Q: How does the starting minibinder sit on its target, a nitrite transporter or possibly one domain of it?

Target: MFNPDKYLTVRWQMGGRVYPILDCYGLVHEVRKDLGLPEWPLFEAVTKDGRQMADFCEEYRKQIKQCQPSPGAVAACYNGGLIGHLAVVVEIGGELMAAESNPKRNITFMPMARFERRFQKVEYYQ

Starting design: NFELPEVDDNPEFYESFKDQMEIFGGREQLEKKLAATTDPEIRRAIQRALALLDRYEERERRKQ

Folding the sequences together gives this model.
């Protein structure tokens, strides 16, 4: 069962895949599991740059359908033609929010419209 | 072995956490949720959040 309170003190670490230490991909995976959605494959490689994550996401998105933002959708965030960041869509108080784990702020929730303005393009996948 | 960050060592984390608490209704709502929740994982998360609020408020009181 998804409860946003579970995530309030999530901390970011590179390669974090075990709650409550979750990187951007680990957060997506954990939230989708709580929602009872199909798991995206775990990205097991620890990386010091984002190219491996971007390459993995580019290949995996070919196997799934693009969608509109909805709870559990993965937000693939683009700057310069590559996926540079991931977030997951959740609903809090009737509003769609982007849930994100990042190195500086750790866990954040941001209204989807505000989140989308941070990137050149955001695509959603289910 | 998850440890709460020290306020002075993680200023960006604490500023973000304060903003996030406004979305979640602050201390009062977290205390209500804690009283109503039996799931141990959720309880631990709320207890950590309340502890972070205590540290933030203590830091604010010490500013001169």
């Amino acid at each position: 069962m998804f409860n946003p309170d579970k995530y309030l003190t999530v901390r970011w670490q590179m390669g974090g895949r075990v709650y409550p230490i979750l990187d951007c991909y680990g957060l997506v995976h954990e939230v989708r599991k709580d929602l009872g959605l199909p798991e995206w494959p775990l990205f097991e490689a620890v990386t010091k740059d984002g190219r491996q994550m971007a390459d993995f996401c580019e290949e995996y998105r070919k196997q799934i359908k693009q969608c509109q933002p909805s709870p559990g959708a993965v937000a693939a965030c683009y700057n310069g033609g590559l996926i540079g960041h991931l977030a997951v869509v959740v609903e809090i108080g009737g509003e769609l929010m982007a849930a994100e784990s990042n190195p500086k702020r750790n866990i954040t929730f941001m209204p989807m419209a505000r989140f989308e303005r941070r990137f050149q393009k955001v695509e959603y996948y289910q | 072995n998850f440890e709460l960050p020290e306020v002075d060592d993680n200023p960006e984390f604490y500023e973000s956490f304060k903003d996030q608490m406004e979305i979640f209704g602050g201390r009062e709502q977290l205390e209500k949720k804690l009283a109503a929740t039996t799931d141990p994982e959720i309880r631990r998360a709320i207890q950590r959040a309340l502890a972070l609020l205590d540290r933030y408020e203590e830091r604010e009181r010490r500013k001169q």

A: The structures and binding effects here are all computed predictions, not laboratory measurements. Binder helix 1 lies along target residues K104 to F109, while helices 2 and 3 form salt bridges with target D5 and K6. The binder's M21, F24 and A49 gather around target L8.

Q: Does S16→A, in helix 1, help or hurt?

A: Neither, by prediction. Alanine rests against target R105 as serine does, which suggests the hydroxyl is dispensable. The starting design remains the current lead.

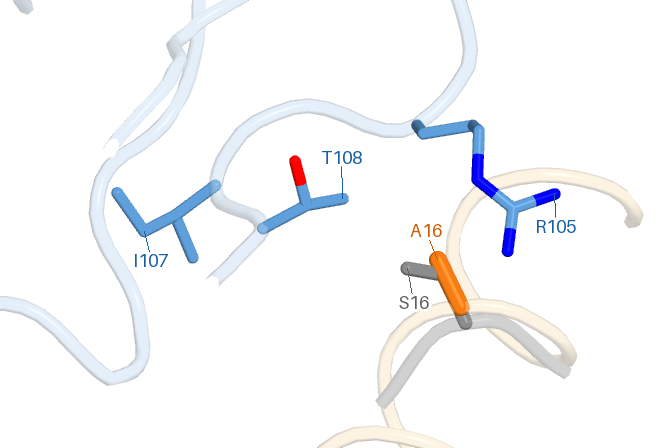
S16→A, with the old side chain gray, the new one orange, and target R105, I107 and T108 blue. The close-ups each come from a single predicted structure, whose polar contacts are dashed; only those that persist from model to model count as bonds in the text.

Q: Say whether S16→D with F17→S hurts or helps binding.

A: It hurts badly in the predictions. Binder S16 touches target R105 and F17 grazes target L8, but the variant has no reliable placement, so contacts cannot show which mutation is responsible.

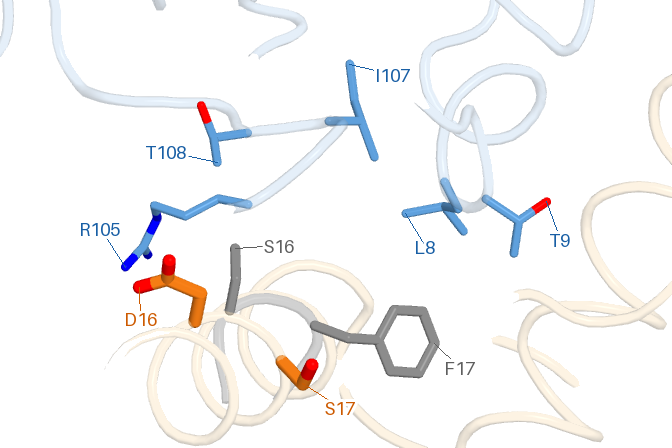
S16→D and F17→S overlaid on the earlier pose, near target L8 and R105.

Q: I'm tempted to drop F24→L, in helix 1. Would I miss a better binder?

A: Yes, it is predicted to bind better and becomes the current lead. Leucine keeps the contacts with target P4 and L8 and trades F109 for I92. Binder F17 and L30 also settle against target L8, so the smaller hydrophobic side chain may let its neighbours fit closer.

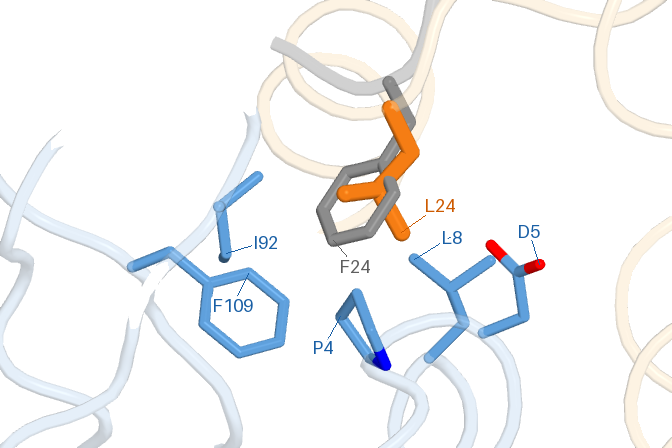
F24→L among target P4, L8, I92 and F109.

Q: Is the Q20→M variant better, worse or the same as the current lead?

A: Much worse, as modelled. From helix 1, glutamine lies against target I107, T108 and F109 and hydrogen-bonds to the F109 backbone. Methionine keeps that packing and reaches target L8 but loses the bond, which extra hydrophobic contact apparently cannot replace.

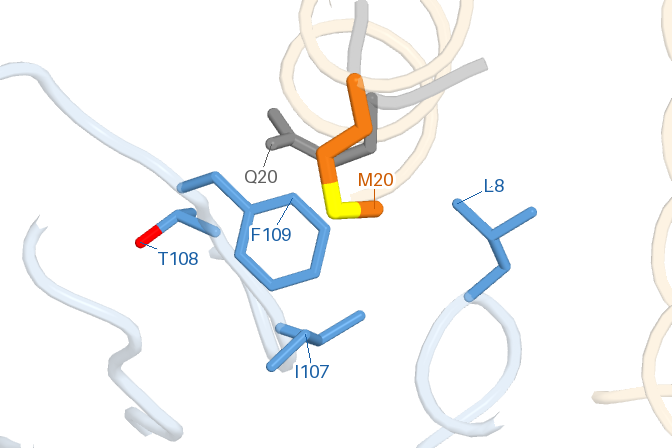
Q20→M beside target L8, I107, T108 and F109.

Q: Does I23→S with A49→Q help or hurt?

A: It sharply hurts predicted binding. Binder I23 in helix 1 covers target F109, and A49 in helix 3 meets target L8. Serine may leave a gap and glutamine may crowd its site, but the variant's pose is too uncertain to tell.

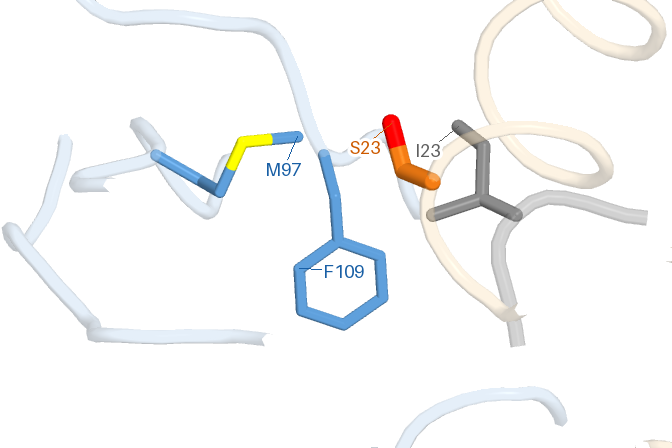
I23→S near target M97 and F109.

Q: Say whether the loop mutation N10→Q hurts or helps.

A: It is predicted to do neither. Asparagine only brushes target K104, while the longer glutamine hydrogen-bonds to target R11 without evident benefit. N10 stays.

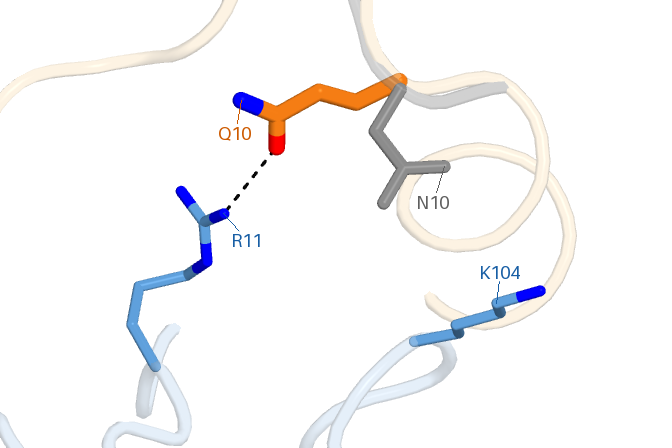
N10→Q with target R11 and K104.

Q: Would skipping E12→Y with K33→L mean missing a better binder?

A: No, computed binding falls steeply. Binder E12 in helix 1 forms a salt bridge with target R105, as K33 in helix 2 does with target D5. The variant removes both charges and finds no dependable pose, leaving each mutation's share unclear.

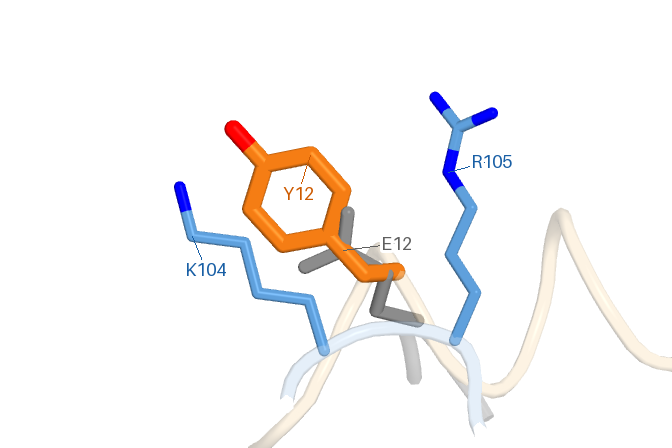
E12→Y overlaid on the earlier pose, beside target K104 and R105.

Q: Is I23→R better, worse or the same?

A: About the same in the predictions, so I23 stays. Arginine keeps the contact with target F109, bonds to its backbone and reaches target M97. It also brings a positive charge near target R114, which may cancel those gains.

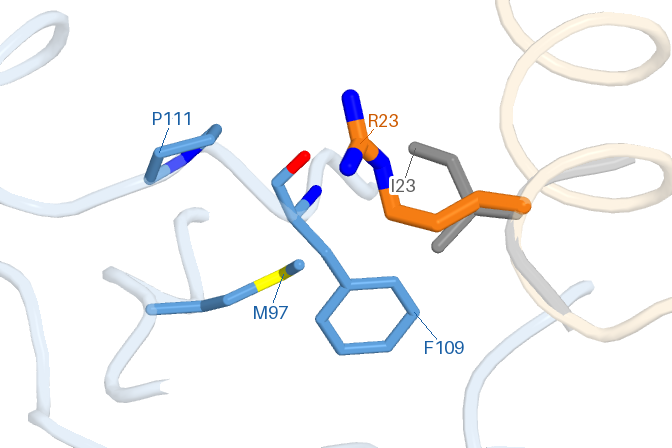
I23→R near target M97, F109 and P111.

Q: Does Q20→Y with L30→F help or hurt?

A: It is expected to hurt greatly. Binder Q20 bonds to the target F109 backbone, and L30 in helix 2 sits against target D5 and L8. Aromatic rings may be too bulky here, though there is no trustworthy pose to confirm that.

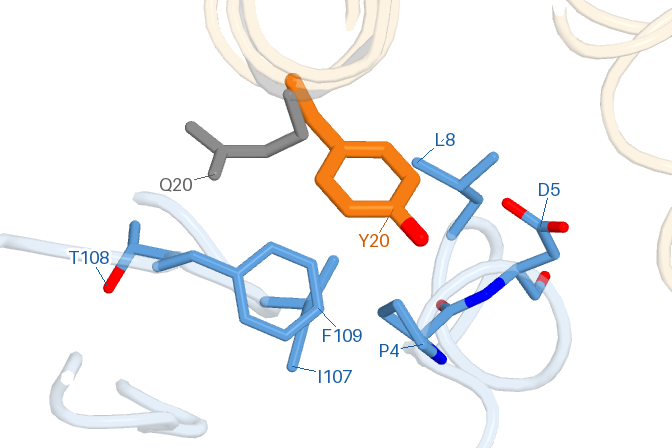
Q20→Y overlaid on the earlier pose, with target L8, I107 and F109.

Q: Say whether E12→D hurts or helps.

A: Neither, as modelled, and E12 stays. The shorter aspartate still touches target K104 but loses the salt bridge to target R105, suggesting that this bridge contributes little.

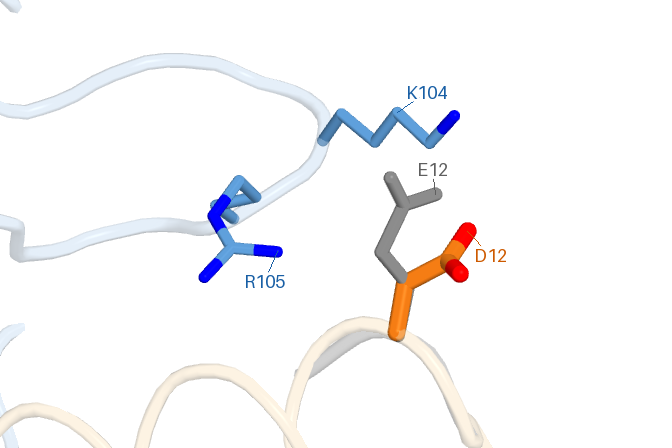
E12→D beside target K104 and R105.

Q: If I drop L24→R with L30→N, do I miss a better binder?

A: No, predicted binding is far weaker. Arginine stays against target P4 and L8 and gains a salt bridge to D5, but loses I92. Asparagine hardly reaches target D5 and L8, and binder F17 leaves L8 too. This patch probably prefers hydrophobic cover to another charge pair.

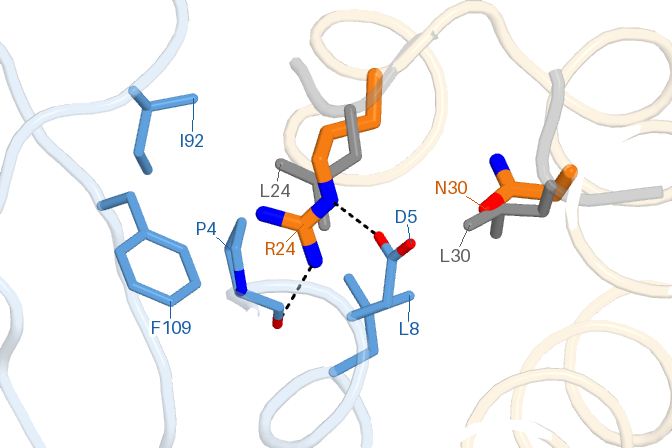
L24→R and L30→N around target P4, D5, L8 and I92.

Q: Is L24→F with K33→N better, worse or the same?

A: Far worse, by prediction. Phenylalanine regains target F109 but undoes the earlier improvement. Asparagine replaces lysine's salt bridge to target D5 with a hydrogen bond, which may add to the cost.

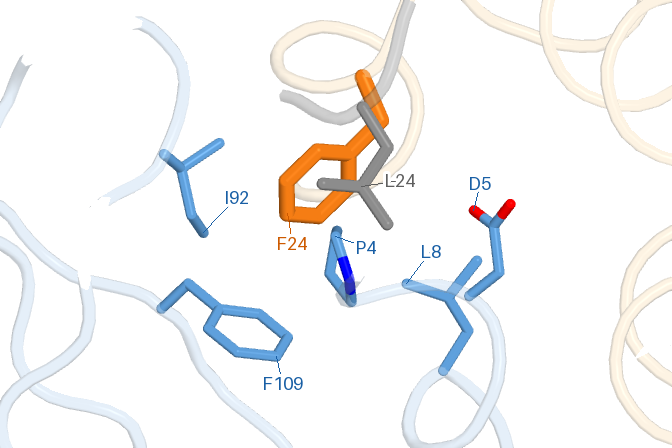
L24→F among target P4, L8, I92 and F109.

Q: Does E12→Q help or hurt?

A: Neither in the predictions, so it is not kept. Glutamine gives up the salt bridge to target R105 and hydrogen-bonds to target K104. A negative charge seems optional here.

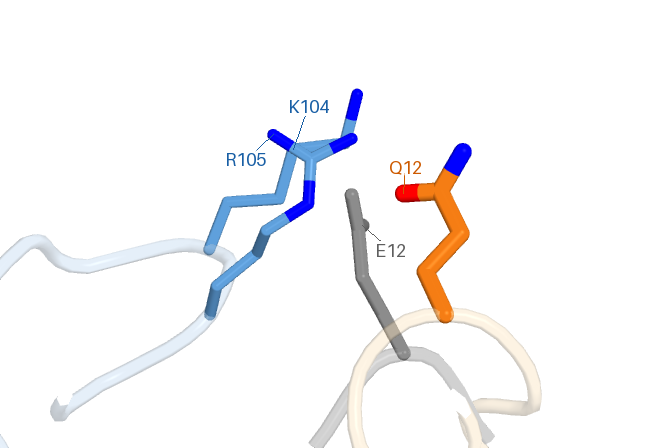
E12→Q next to target K104 and R105.

Q: Say whether I23→S with K33→N hurts or helps.

A: It hurts modelled binding severely. Serine loses target F109, asparagine loses target D5, and the binder shifts, leaving its N33 faintly touching target R51. The original pair may hold the binder in place, but this variant cannot separate their roles.

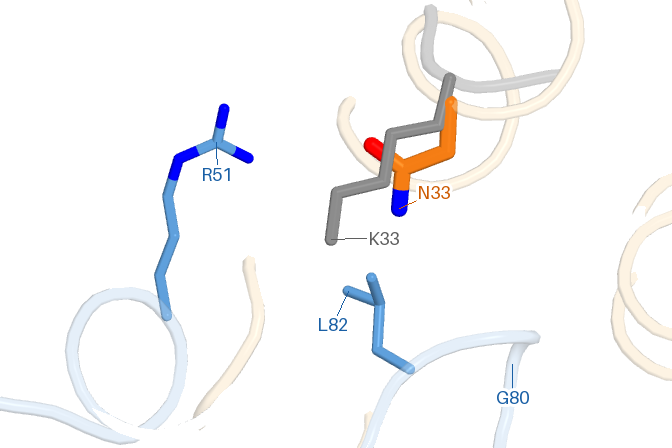
K33→N with the old binder overlaid on the new pose, near target R51, G80 and L82.

Q: I'm tempted to leave out Q20→N with I23→L. Would I lose a better binder?

A: Yes, predicted binding improves, making this the current lead. Asparagine still touches target F109 but bonds to the backbone at I107 instead. Leucine keeps target F109 and adds M97, and binder D19 regains a salt bridge to target R105. Wider hydrophobic contact with a backbone bond preserved may explain the gain, which belongs to the pair.

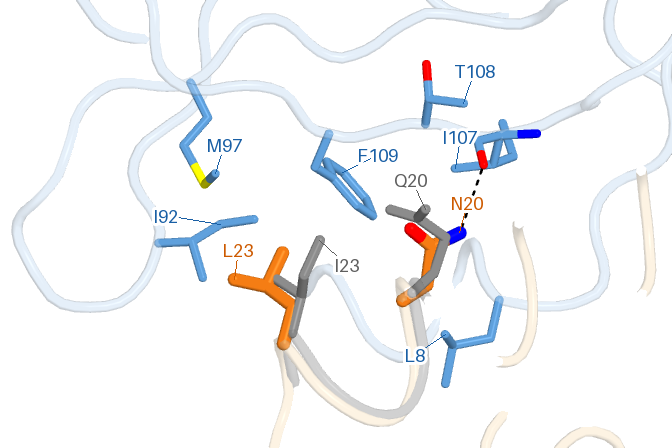
Q20→N and I23→L beside target M97, I107 and F109.

Q: On this current lead, is S16→A better, worse or the same?

A: Predicted binding is about the same, and S16 stays. Serine here hydrogen-bonds to the backbone of target R105. Alanine loses that bond but keeps the packing, so not every backbone bond appears to matter equally.

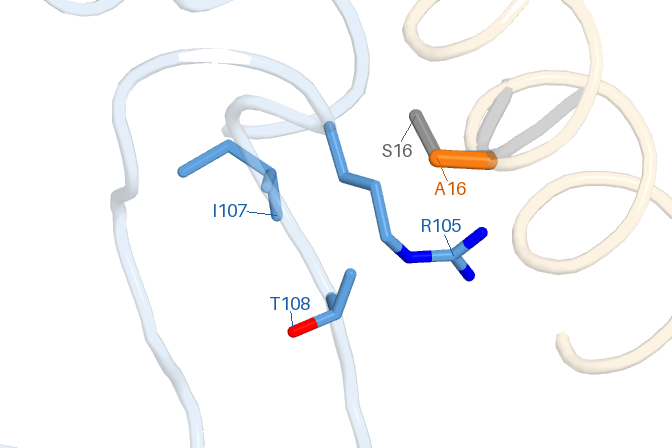
S16→A near target R105, I107 and T108.

Q: Does L24→M with I42→Q help or hurt?

A: It hurts, as computed. Methionine adds target F109 to P4 and L8, but binder M21 loses its contact with L8. In helix 3, glutamine keeps isoleucine's contact with target N3 and loses K6. Either loss could contribute.

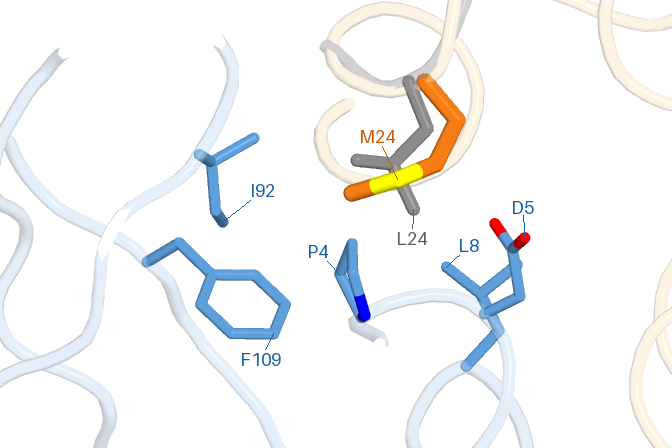
L24→M among target P4, L8 and F109.

Q: Which design comes out best overall?

A: The one carrying F24→L, Q20→N and I23→L. It is predicted to bind far better than the start, with a confidently modelled interface.

Final design: NFELPEVDDNPEFYESFKDNMELLGGREQLEKKLAATTDPEIRRAIQRALALLDRYEERERRKQ

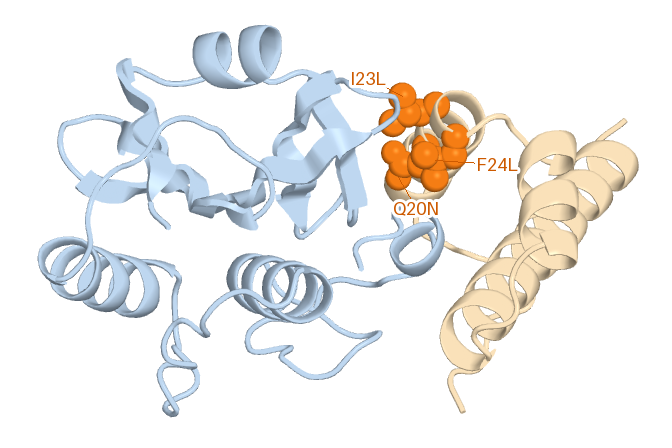
The final complex, with the target pale blue, the binder pale orange and the side chains changed by Q20→N, I23→L and F24→L as orange spheres.

Q: What does this target want from a binder?

A: The predictions favor hydrophobic cover around target L8, supplied by binder F17, M21, L24, L30 and A49, with leucine preferred over phenylalanine at 24. Along the target's I107 to F109 strand, they favor an amide at binder position 20 that can bond to the backbone, paired with leucine at 23 against target M97 and F109. Binder K33, D19, E41 and D8 supply charges opposite target D5, R105, K6 and R11, respectively, though none is tested alone. Binder positions 10, 12 and 16 tolerate conservative mutations without gaining from them.

The predictions argue against trading the backbone bond at 20 for hydrophobic contact. On the weaker evidence of paired mutations, they also discourage removing the lysine at 33, shrinking 23 to serine, putting aromatic rings at 20 and 30, and placing polar side chains around target L8.